The target is the PpiC domain of the chaperone SurA from Vibrio parahaemolyticus serotype O3:K6.

Target sequence: TVQYKIGHIQLRFTDGQDKSEVEAQAKALVKKLNDGADFTEMAYTYSKGPKALQGGDWGWMRKEEMPTIFADQIKMQNKGSIIGPFRSGVGFHILKIED

Starting nanobody, numbered sequentially along the chain: EVQLLESGGGEVQPGGSLRLSCAASGFVSSLTIRSWYRQAPGKQREWVSTIWRQAPPFYAESVKGRFTISRDNAKNTLYLQMSSLRAEDTAVYYCAADEKSSDDGLGEDEGSYKYWGQGTLVTVKP

Folding the sequences together gives this model.
Amino acid sequence: TVQYKIGHIQLRFTDGQDKSEVEAQAKALVKKLNDGADFTEMAYTYSKGPKALQGGDWGWMRKEEMPTIFADQIKMQNKGSIIGPFRSGVGFHILKIED
Amino acid sequence: EVQLLESGGGEVQPGGSLRLSCAASGFVSSLTIRSWYRQAPGKQREWVSTIWRQAPPFYAESVKGRFTISRDNAKNTLYLQMSSLRAEDTAVYYCAADEKSSDDGLGEDEGSYKYWGQGTLVTVKP
């Protein structure tokens, strides 16, 4: 059974903020991460999601054990990569998949 | 036939705590009770929280830090621990379960759930 170690960042929708502004912030953060920024530090600094104060570290799990929207983003070729941003009803999400 | 039953509602003073439970009956090998919703008088039903098997739970902003969702897999029972209750939390609380497919979000899409409980009333006195 294949397991994936999941890092997660969420930028949250807030009242009075245009959702396209949150998307732009998420895209900028993905660019920083792709340019070499540390995922754990970025999660600690910017994430409003679960485990933000632990660097967004969700630990190891199978696809069946996580939200379907996240499982659908994960492919074998994405190991070591930054995935996102992608939208949900509560904000934009960014994942990092570790081996 | 699958039936979900919530319990634990009641009256409480502001700042108080309650623990809600939701249990399933019937055969449900692919069914997971995973979400709480609530409906205040005169308002649409709103998502409260969702838990997955291993991923961390997610919460509506209005309850984050005050409510904790948990699940006892051996008992197939979902819980919601509510603390620091406010008048705005007064509502009928519902649990919801899905068949594990077709979920297009973090569990916050009401249309993803096939099975719903009858509700338990929580009243927070002004």

All structures and binding outcomes here are computed predictions, not measurements.

## Trial 1: W52F/A55M

Q: In the binder's CDR2 loop, Trp52 rests on target Pro67, while Ala55 touches target Trp58 and Met66 and shares a backbone hydrogen bond with Glu65. Is W52F/A55M likely to gain or lose affinity?

A: Likely to lose a great deal. The model cannot place this variant reliably, so no contacts explain the loss. The starting design remains the current lead.

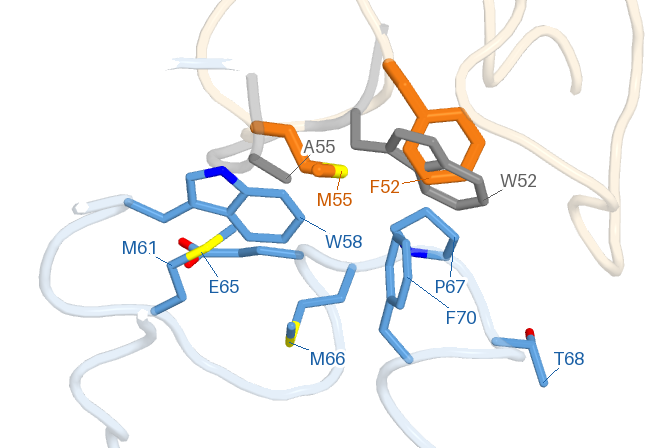
W52F/A55M near target Trp58, Met66 and Pro67, with old side chains gray, new ones orange and target residues blue. Only one of the repeated predictions is pictured each time, with dashes for its possible hydrogen bonds; the discussion ignores those that don't recur across predictions.

## Trial 2: D104F/L106Y

Q: In CDR3, Asp104 has no steady target contact, but Leu106 lies against target Pro67, Phe70, Ser88 and His93. Hypothetically, would D104F/L106Y make binding worse or better?

A: Far worse, by prediction, with no dependable bound structure. Tyrosine may be too bulky for the leucine's place, though the new phenylalanine could also be responsible.

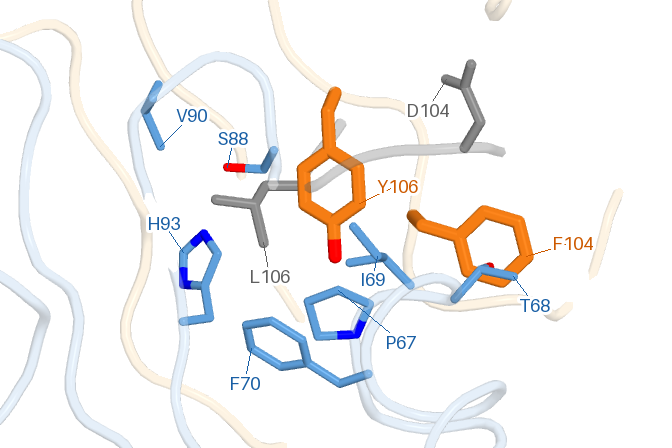
D104F/L106Y laid onto the earlier pose, beside target Pro67, Phe70, Ser88 and His93.

## Trial 3: W52F/A55V

Q: Binder Trp52 and Ala55 cover target Trp58 and the stretch from Glu65 to Pro67. Can W52F/A55V out-bind the current lead?

A: No, it is predicted to tie, so the lead stands. Phe52 keeps the contact with target Pro67, and Val55 touches target Trp58, Met61, Met66 and Pro67. However, binder positions 54 and 55 lose their backbone hydrogen bonds to target Glu65, perhaps cancelling the added packing. Only position 55 differs from trial 1, suggesting that valine fits where the longer methionine does not.

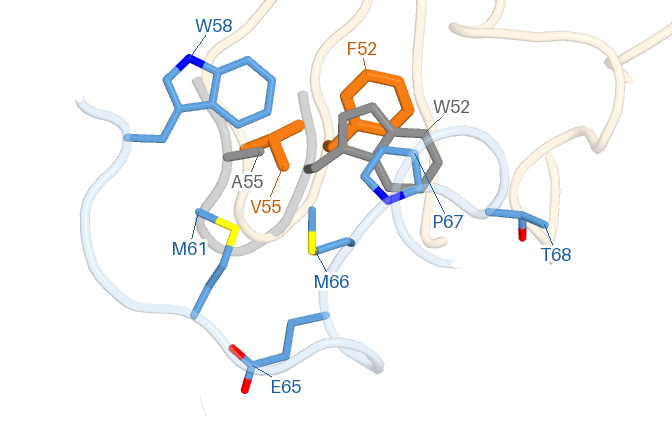
W52F/A55V with target Trp58, Met61, Glu65 and Pro67.

## Trial 4: P56K/L106W

Q: Pro56 in CDR2 sits against target Pro50, Lys51 and Trp58, and binder Leu106 covers the patch around target Phe70. Should we expect P56K/L106W to gain or lose affinity?

A: Expect a large loss. No convincing complex emerges. Lysine would bring a positive charge near target Lys51, and tryptophan may overfill the leucine's site.

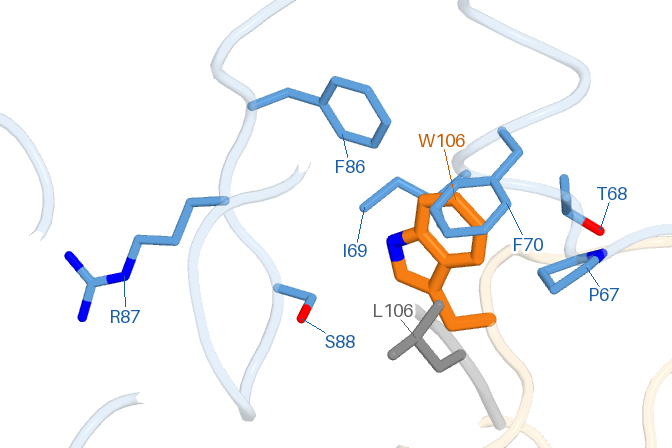
L106W overlaid on the earlier pose, near target Pro67, Phe70 and Ser88.

## Trial 5: T32R/Q54K

Q: Thr32 in CDR1 makes no lasting contact, while Gln54 in CDR2 touches target Met61 and Glu65. Would T32R/Q54K make a worse binder or a better one?

A: Better, in the prediction, and it becomes the current lead. Lys54 keeps those contacts, including the backbone bond to target Glu65, and adds a hydrogen bond to the backbone of target Trp60. Arg32 has no steady partner. Both positive charges may suit the acidic stretch at target Glu64 and Glu65, so neither mutation gets sole credit.

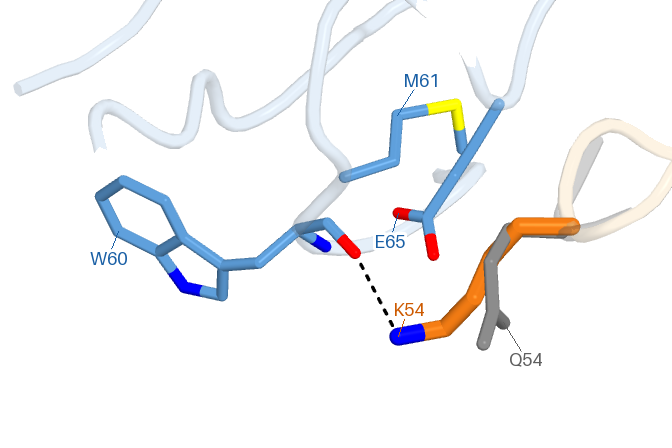
Q54K beside target Trp60, Met61 and Glu65.

## Trial 6: A55E/G105M

Q: Binder Ala55 nestles against target Trp58 and Met66, and Gly105 in CDR3 grazes target Pro67 and Ile69. Can A55E/G105M bind more tightly than the current lead?

A: No, it is predicted to fall far short, and its placement is uncertain. Burying glutamate among nonpolar side chains is probably costly, and replacing glycine may also distort CDR3.

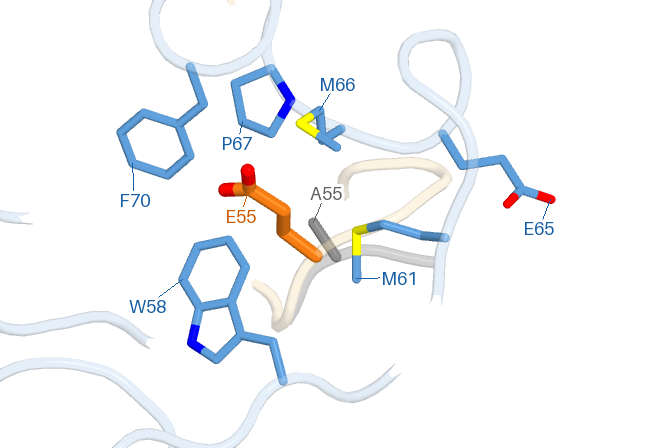
A55E laid onto the earlier pose, among target Trp58, Met61, Glu65 and Met66.

## Trial 7: P56W/D103S

Q: Binder Pro56 meets target Pro50, Lys51 and Trp58, while Asp103 in CDR3 only brushes target Thr68. Is affinity likely to rise or fall with P56W/D103S?

A: Likely to fall sharply. The model settles on no clear binding mode. Proline's compact ring may shape CDR2 in a way tryptophan cannot, although this pair does not separate the two mutations.

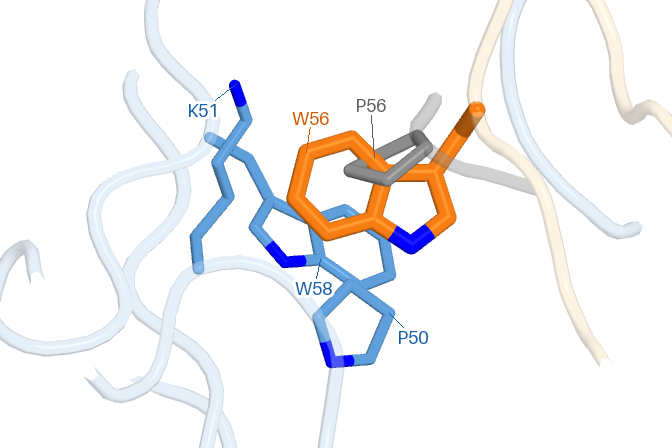
P56W superimposed on the earlier pose, with target Pro50, Lys51 and Trp58.

## Trial 8: Y59D/D103S

Q: Tyr59 in CDR2 has no consistent contact, and binder Asp103 just reaches target Thr68. Hypothetically, is Y59D/D103S worse or better at binding?

A: Better, as computed, and both mutations join the current lead. Asp59 lightly touches target Arg12, and Ser103 still only skims target Thr68. Such faint contacts explain little, though attraction between aspartate and arginine may help. Serine's presence here points to P56W as the likelier problem in trial 7.

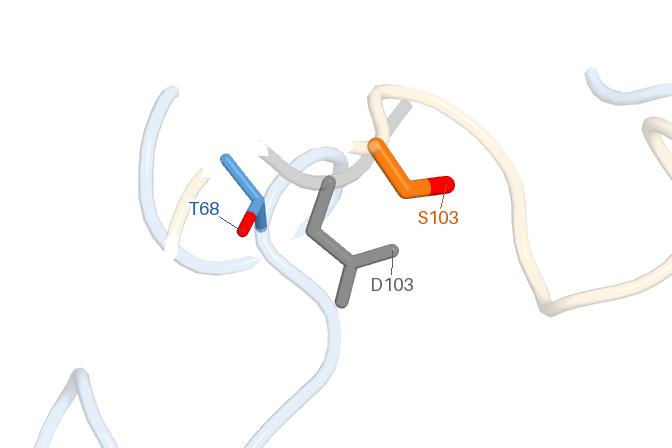
D103S next to target Thr68.

## Trial 9: F58Y/G105L

Q: Phe58 in CDR2 sits among target His8, Pro50, Trp58 and Phe70, while binder Gly105 skirts target Pro67 and Ile69. Can F58Y/G105L out-bind the current lead?

A: No, predicted binding is much weaker, with no trustworthy pose. Tyrosine's hydroxyl may lack room or a partner in this aromatic site, or leucine may crowd CDR3.

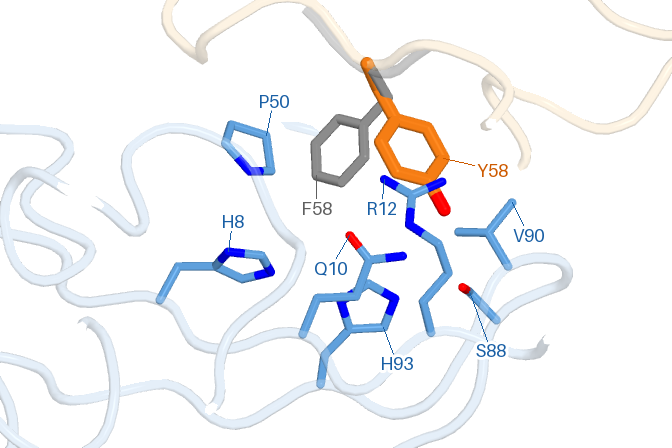
F58Y placed on the earlier pose, near target His8, Gln10, Pro50 and His93.

## Trial 10: P56S/L106G

Q: Binder Pro56 leans on target Pro50, Lys51 and Trp58, and binder Leu106 on target Pro67, Ile69, Phe70, Ser88 and His93. Is P56S/L106G likely to gain or lose affinity?

A: Likely to lose heavily. The variant finds no well-defined position on the target. Both mutations remove nonpolar surface and free up the backbone, which plausibly loosens two loops at once.

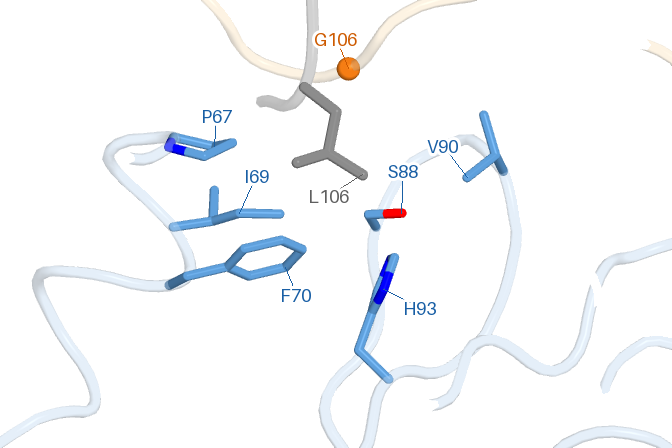
L106G with target Pro67, Ile69, Phe70, Ser88 and His93.

## Trial 11: R34M/S103T

Q: Arg34 in CDR1 has no regular target partner, and binder Ser103 makes only glancing contact with target Thr68. Would R34M/S103T worsen binding or improve it?

A: Improve it, the model predicts, making this the current lead. Thr103 now packs against target Thr68, plausibly through its extra methyl group. Elsewhere, binder Arg32 settles on target Glu64 and hydrogen bonds to its backbone, and binder Trp52 reaches target Met66. Two framework contacts go: the packing of Glu61 on target Arg12 and the bond from Lys64 to the backbone of target Lys48. Met34 makes no steady contact, so any contribution is probably indirect.

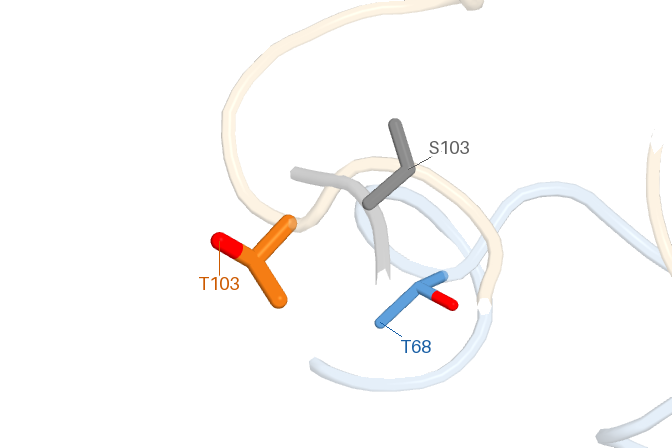
S103T beside target Thr68, with the old binder laid onto the new pose.

## Trial 12: R32Y/A55F

Q: Binder Arg32 holds target Glu64, and binder Ala55 tucks against target Trp58, Met61 and Met66. Can R32Y/A55F beat the current lead?

A: No, it trails far behind in predicted binding. Tyr32 bonds to the backbone of target Met66 instead, and Phe55 extends to target Pro67 and Phe70. Although some contacts form around target Arg12 and Lys48, binder Lys54 loses target Trp60 and Met61, and binder Trp52 loses target Met66. The ring at 55 may gain its contacts by displacing its neighbors, and losing the arginine may add to the cost.

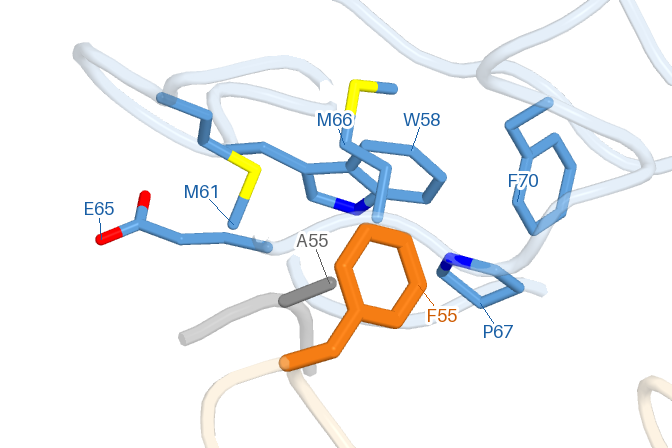
A55F among target Trp58, Met61, Met66, Pro67 and Phe70.

## Trial 13: A55L/F58I

Q: Binder Ala55 faces target Trp58, Met61 and Met66, while binder Phe58 contacts target His8, Gln10, Pro50, Trp58, Phe70 and His93. Should A55L/F58I gain affinity or lose it?

A: A steep loss is expected, and the bound geometry is unresolved. Both replacements are hydrophobic, so shape probably matters: leucine may be too large, and isoleucine cannot reproduce a flat ring.

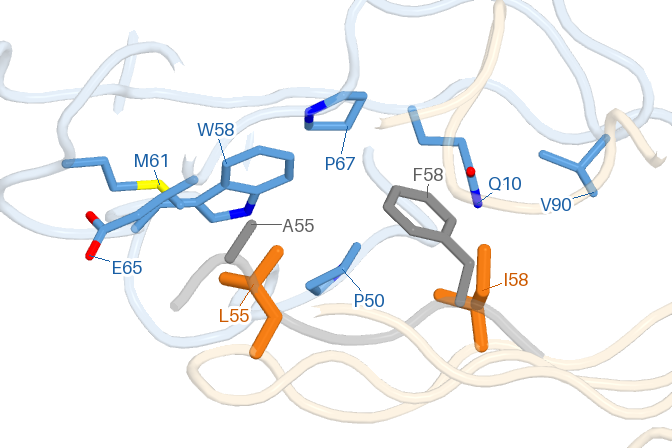
A55L/F58I near target Gln10, Pro50, Trp58 and Met61.

## Trial 14: P56S/E108Y

Q: Binder Pro56 adjoins target Pro50, Lys51 and Trp58, and Glu108 in CDR3 hydrogen bonds to the backbone of target Gly89. Hypothetically, would P56S/E108Y bind worse or better?

A: Much worse, according to the model, which offers no reliable arrangement. P56S now appears in two large losses, hinting that the proline matters, but the effect of E108Y alone is unknown.

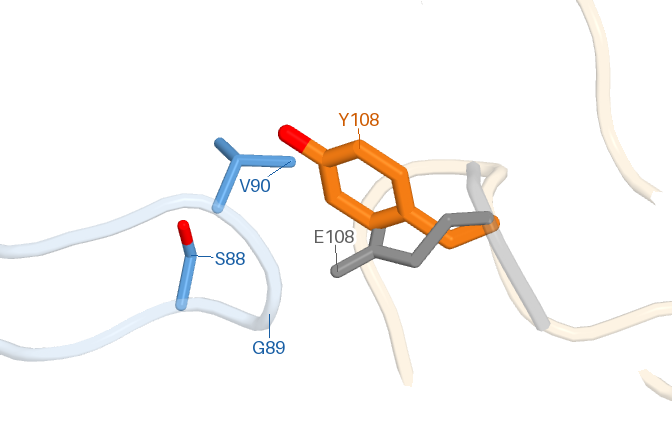
E108Y overlaid on the earlier pose, beside target Ser88, Gly89 and Val90.

## Trial 15: P57W/L106S

Q: Pro57 in CDR2 scarcely meets target Pro50, whereas binder Leu106 presses on target Pro67, Phe70 and Ser88. Can P57W/L106S out-bind the current lead?

A: No, it is computed to fall far short, without a credible docked structure. A small, polar serine probably leaves the leucine's patch uncovered, and losing Pro57 may reshape CDR2.

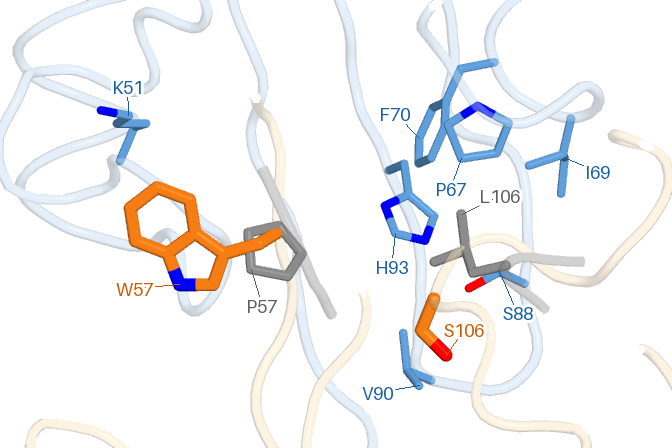
P57W/L106S with target Lys51, Pro67, Phe70 and Ser88.

## Trial 16: S101F/T103R

Q: In CDR3, Ser101 and Thr103 both rest on target Thr68, with Ser101 hydrogen bonding through its side chain and backbone. Is S101F/T103R likely to gain or lose affinity?

A: Likely to lose affinity. Phe101 keeps only the bond made by its own backbone, and Arg103 leaves target Thr68 for a faint contact with target Asp72. Small hydroxyl side chains seem better suited to this spot.

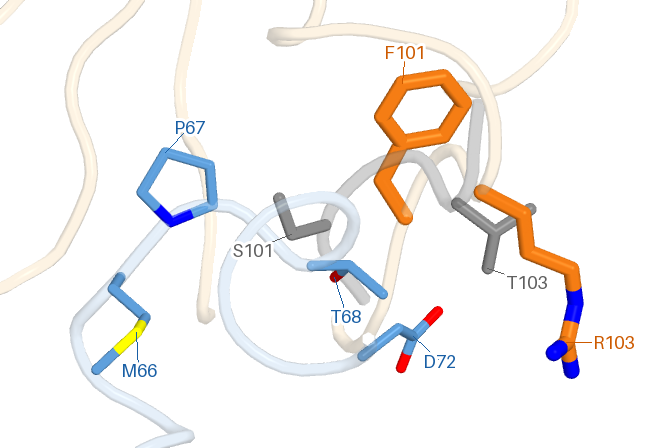
S101F/T103R near target Pro67, Thr68 and Asp72.

## Trial 17: P56E/F58L

Q: Binder Pro56 and Phe58 both touch target Pro50 and Trp58, with the phenylalanine also reaching target His8 and Phe70. Would P56E/F58L leave binding worse or better?

A: Far worse, by prediction, with a complex too uncertain to interpret. Glutamate puts a charge against largely nonpolar rings and leucine gives up an aromatic face, so either could hurt.

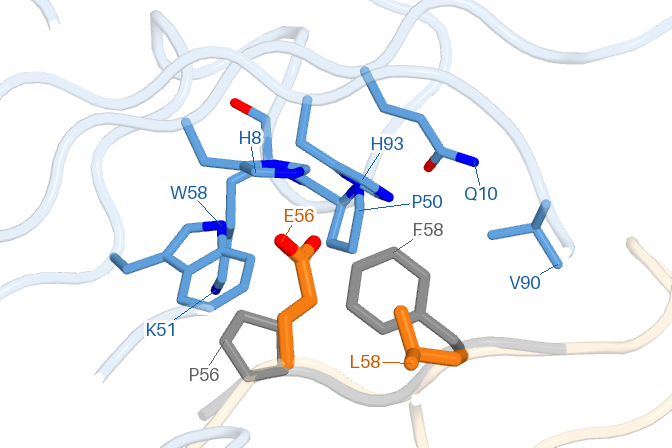
P56E/F58L laid onto the earlier pose, with target His8, Pro50, Lys51 and Trp58.

## Trial 18: K54F/P56W

Q: Binder Lys54 engages target Trp60, Met61 and Glu65, while binder Pro56 lies on target Pro50, Lys51 and Trp58. Can K54F/P56W bind better than the current lead?

A: No, its modeled binding is far weaker. Phe54 retains only packing against target Glu65. Trp56 occupies a shifted site, touching target His8, Trp58, Met61, Pro67 and Phe70. Other binder residues gain contacts along target Met66 to Thr68, but binder Ala55 loses target Trp58 and Met61. The larger rings appear to push CDR2 out of its close fit.

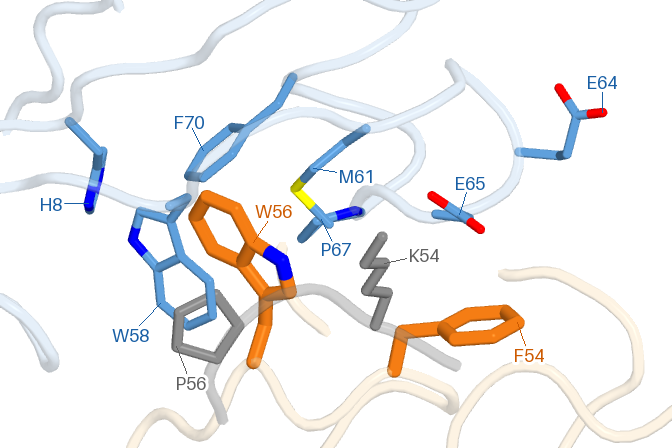
K54F/P56W among target His8, Trp58, Met61, Glu65 and Phe70.

## Trial 19: T103I/L106Q

Q: Binder Thr103 sits on target Thr68, and binder Leu106 on target Pro67, Phe70 and Ser88. Is T103I/L106Q likely to raise affinity or lower it?

A: Likely to lower it. Ile103 has no steady contact, and Gln106 keeps only target Ser88. Binder Ser101 also stops packing against target Thr68, and binder Glu108 loses its bond to target Gly89. Glutamine may be too polar to anchor CDR3, though isoleucine could share the blame.

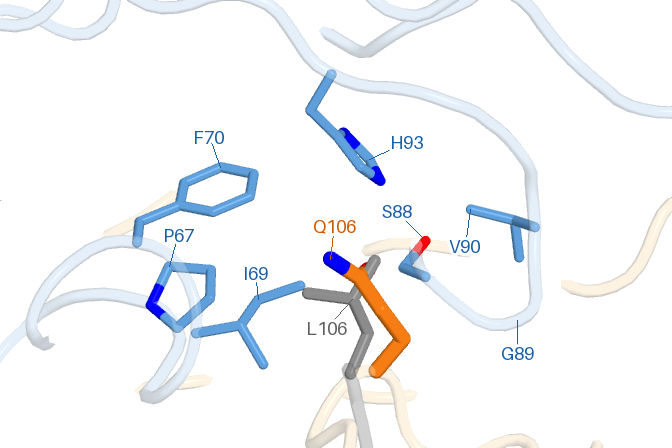
L106Q near target Pro67, Phe70, Ser88 and Gly89.

## What the predictions favor

The best design is that of trial 11, carrying T32R/R34M/Q54K/Y59D/D103T. It is predicted to bind far better than the start, with moderate confidence in its modeled interface.

Final sequence: EVQLLESGGGEVQPGGSLRLSCAASGFVSSLRIMSWYRQAPGKQREWVSTIWRKAPPFDAESVKGRFTISRDNAKNTLYLQMSSLRAEDTAVYYCAADEKSSTDGLGEDEGSYKYWGQGTLVTVKP

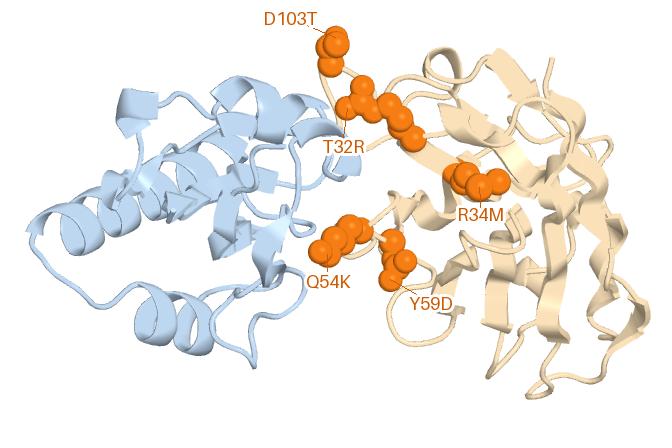
The final complex, with the target pale blue, the binder pale orange and side chains that differ from the start as orange spheres.

Because mutations come in pairs, preferences at single positions are inferences. The predictions favor a closely fitted nonpolar core: a small residue at binder position 55, proline at 56 and phenylalanine at 58, all around target Trp58, plus leucine at 106 against target Pro67 and Phe70. Binder position 52 appears to accept tryptophan or phenylalanine.

Around that core, the favored side chains are polar. Binder Arg32 and Lys54 offer positive charge and hydrogen bonds near target Glu64 and Glu65, the small Ser101 and Thr103 suit target Thr68, and the acidic Asp59 and Glu61 lie near target Arg12.

The changes to avoid are bulk or charge at binder position 55, large residues at 101, 103 or 105, and replacement of Pro56, Phe58 or Leu106. In these models, the target rewards keeping the core's shape and refining the polar contacts at its edge.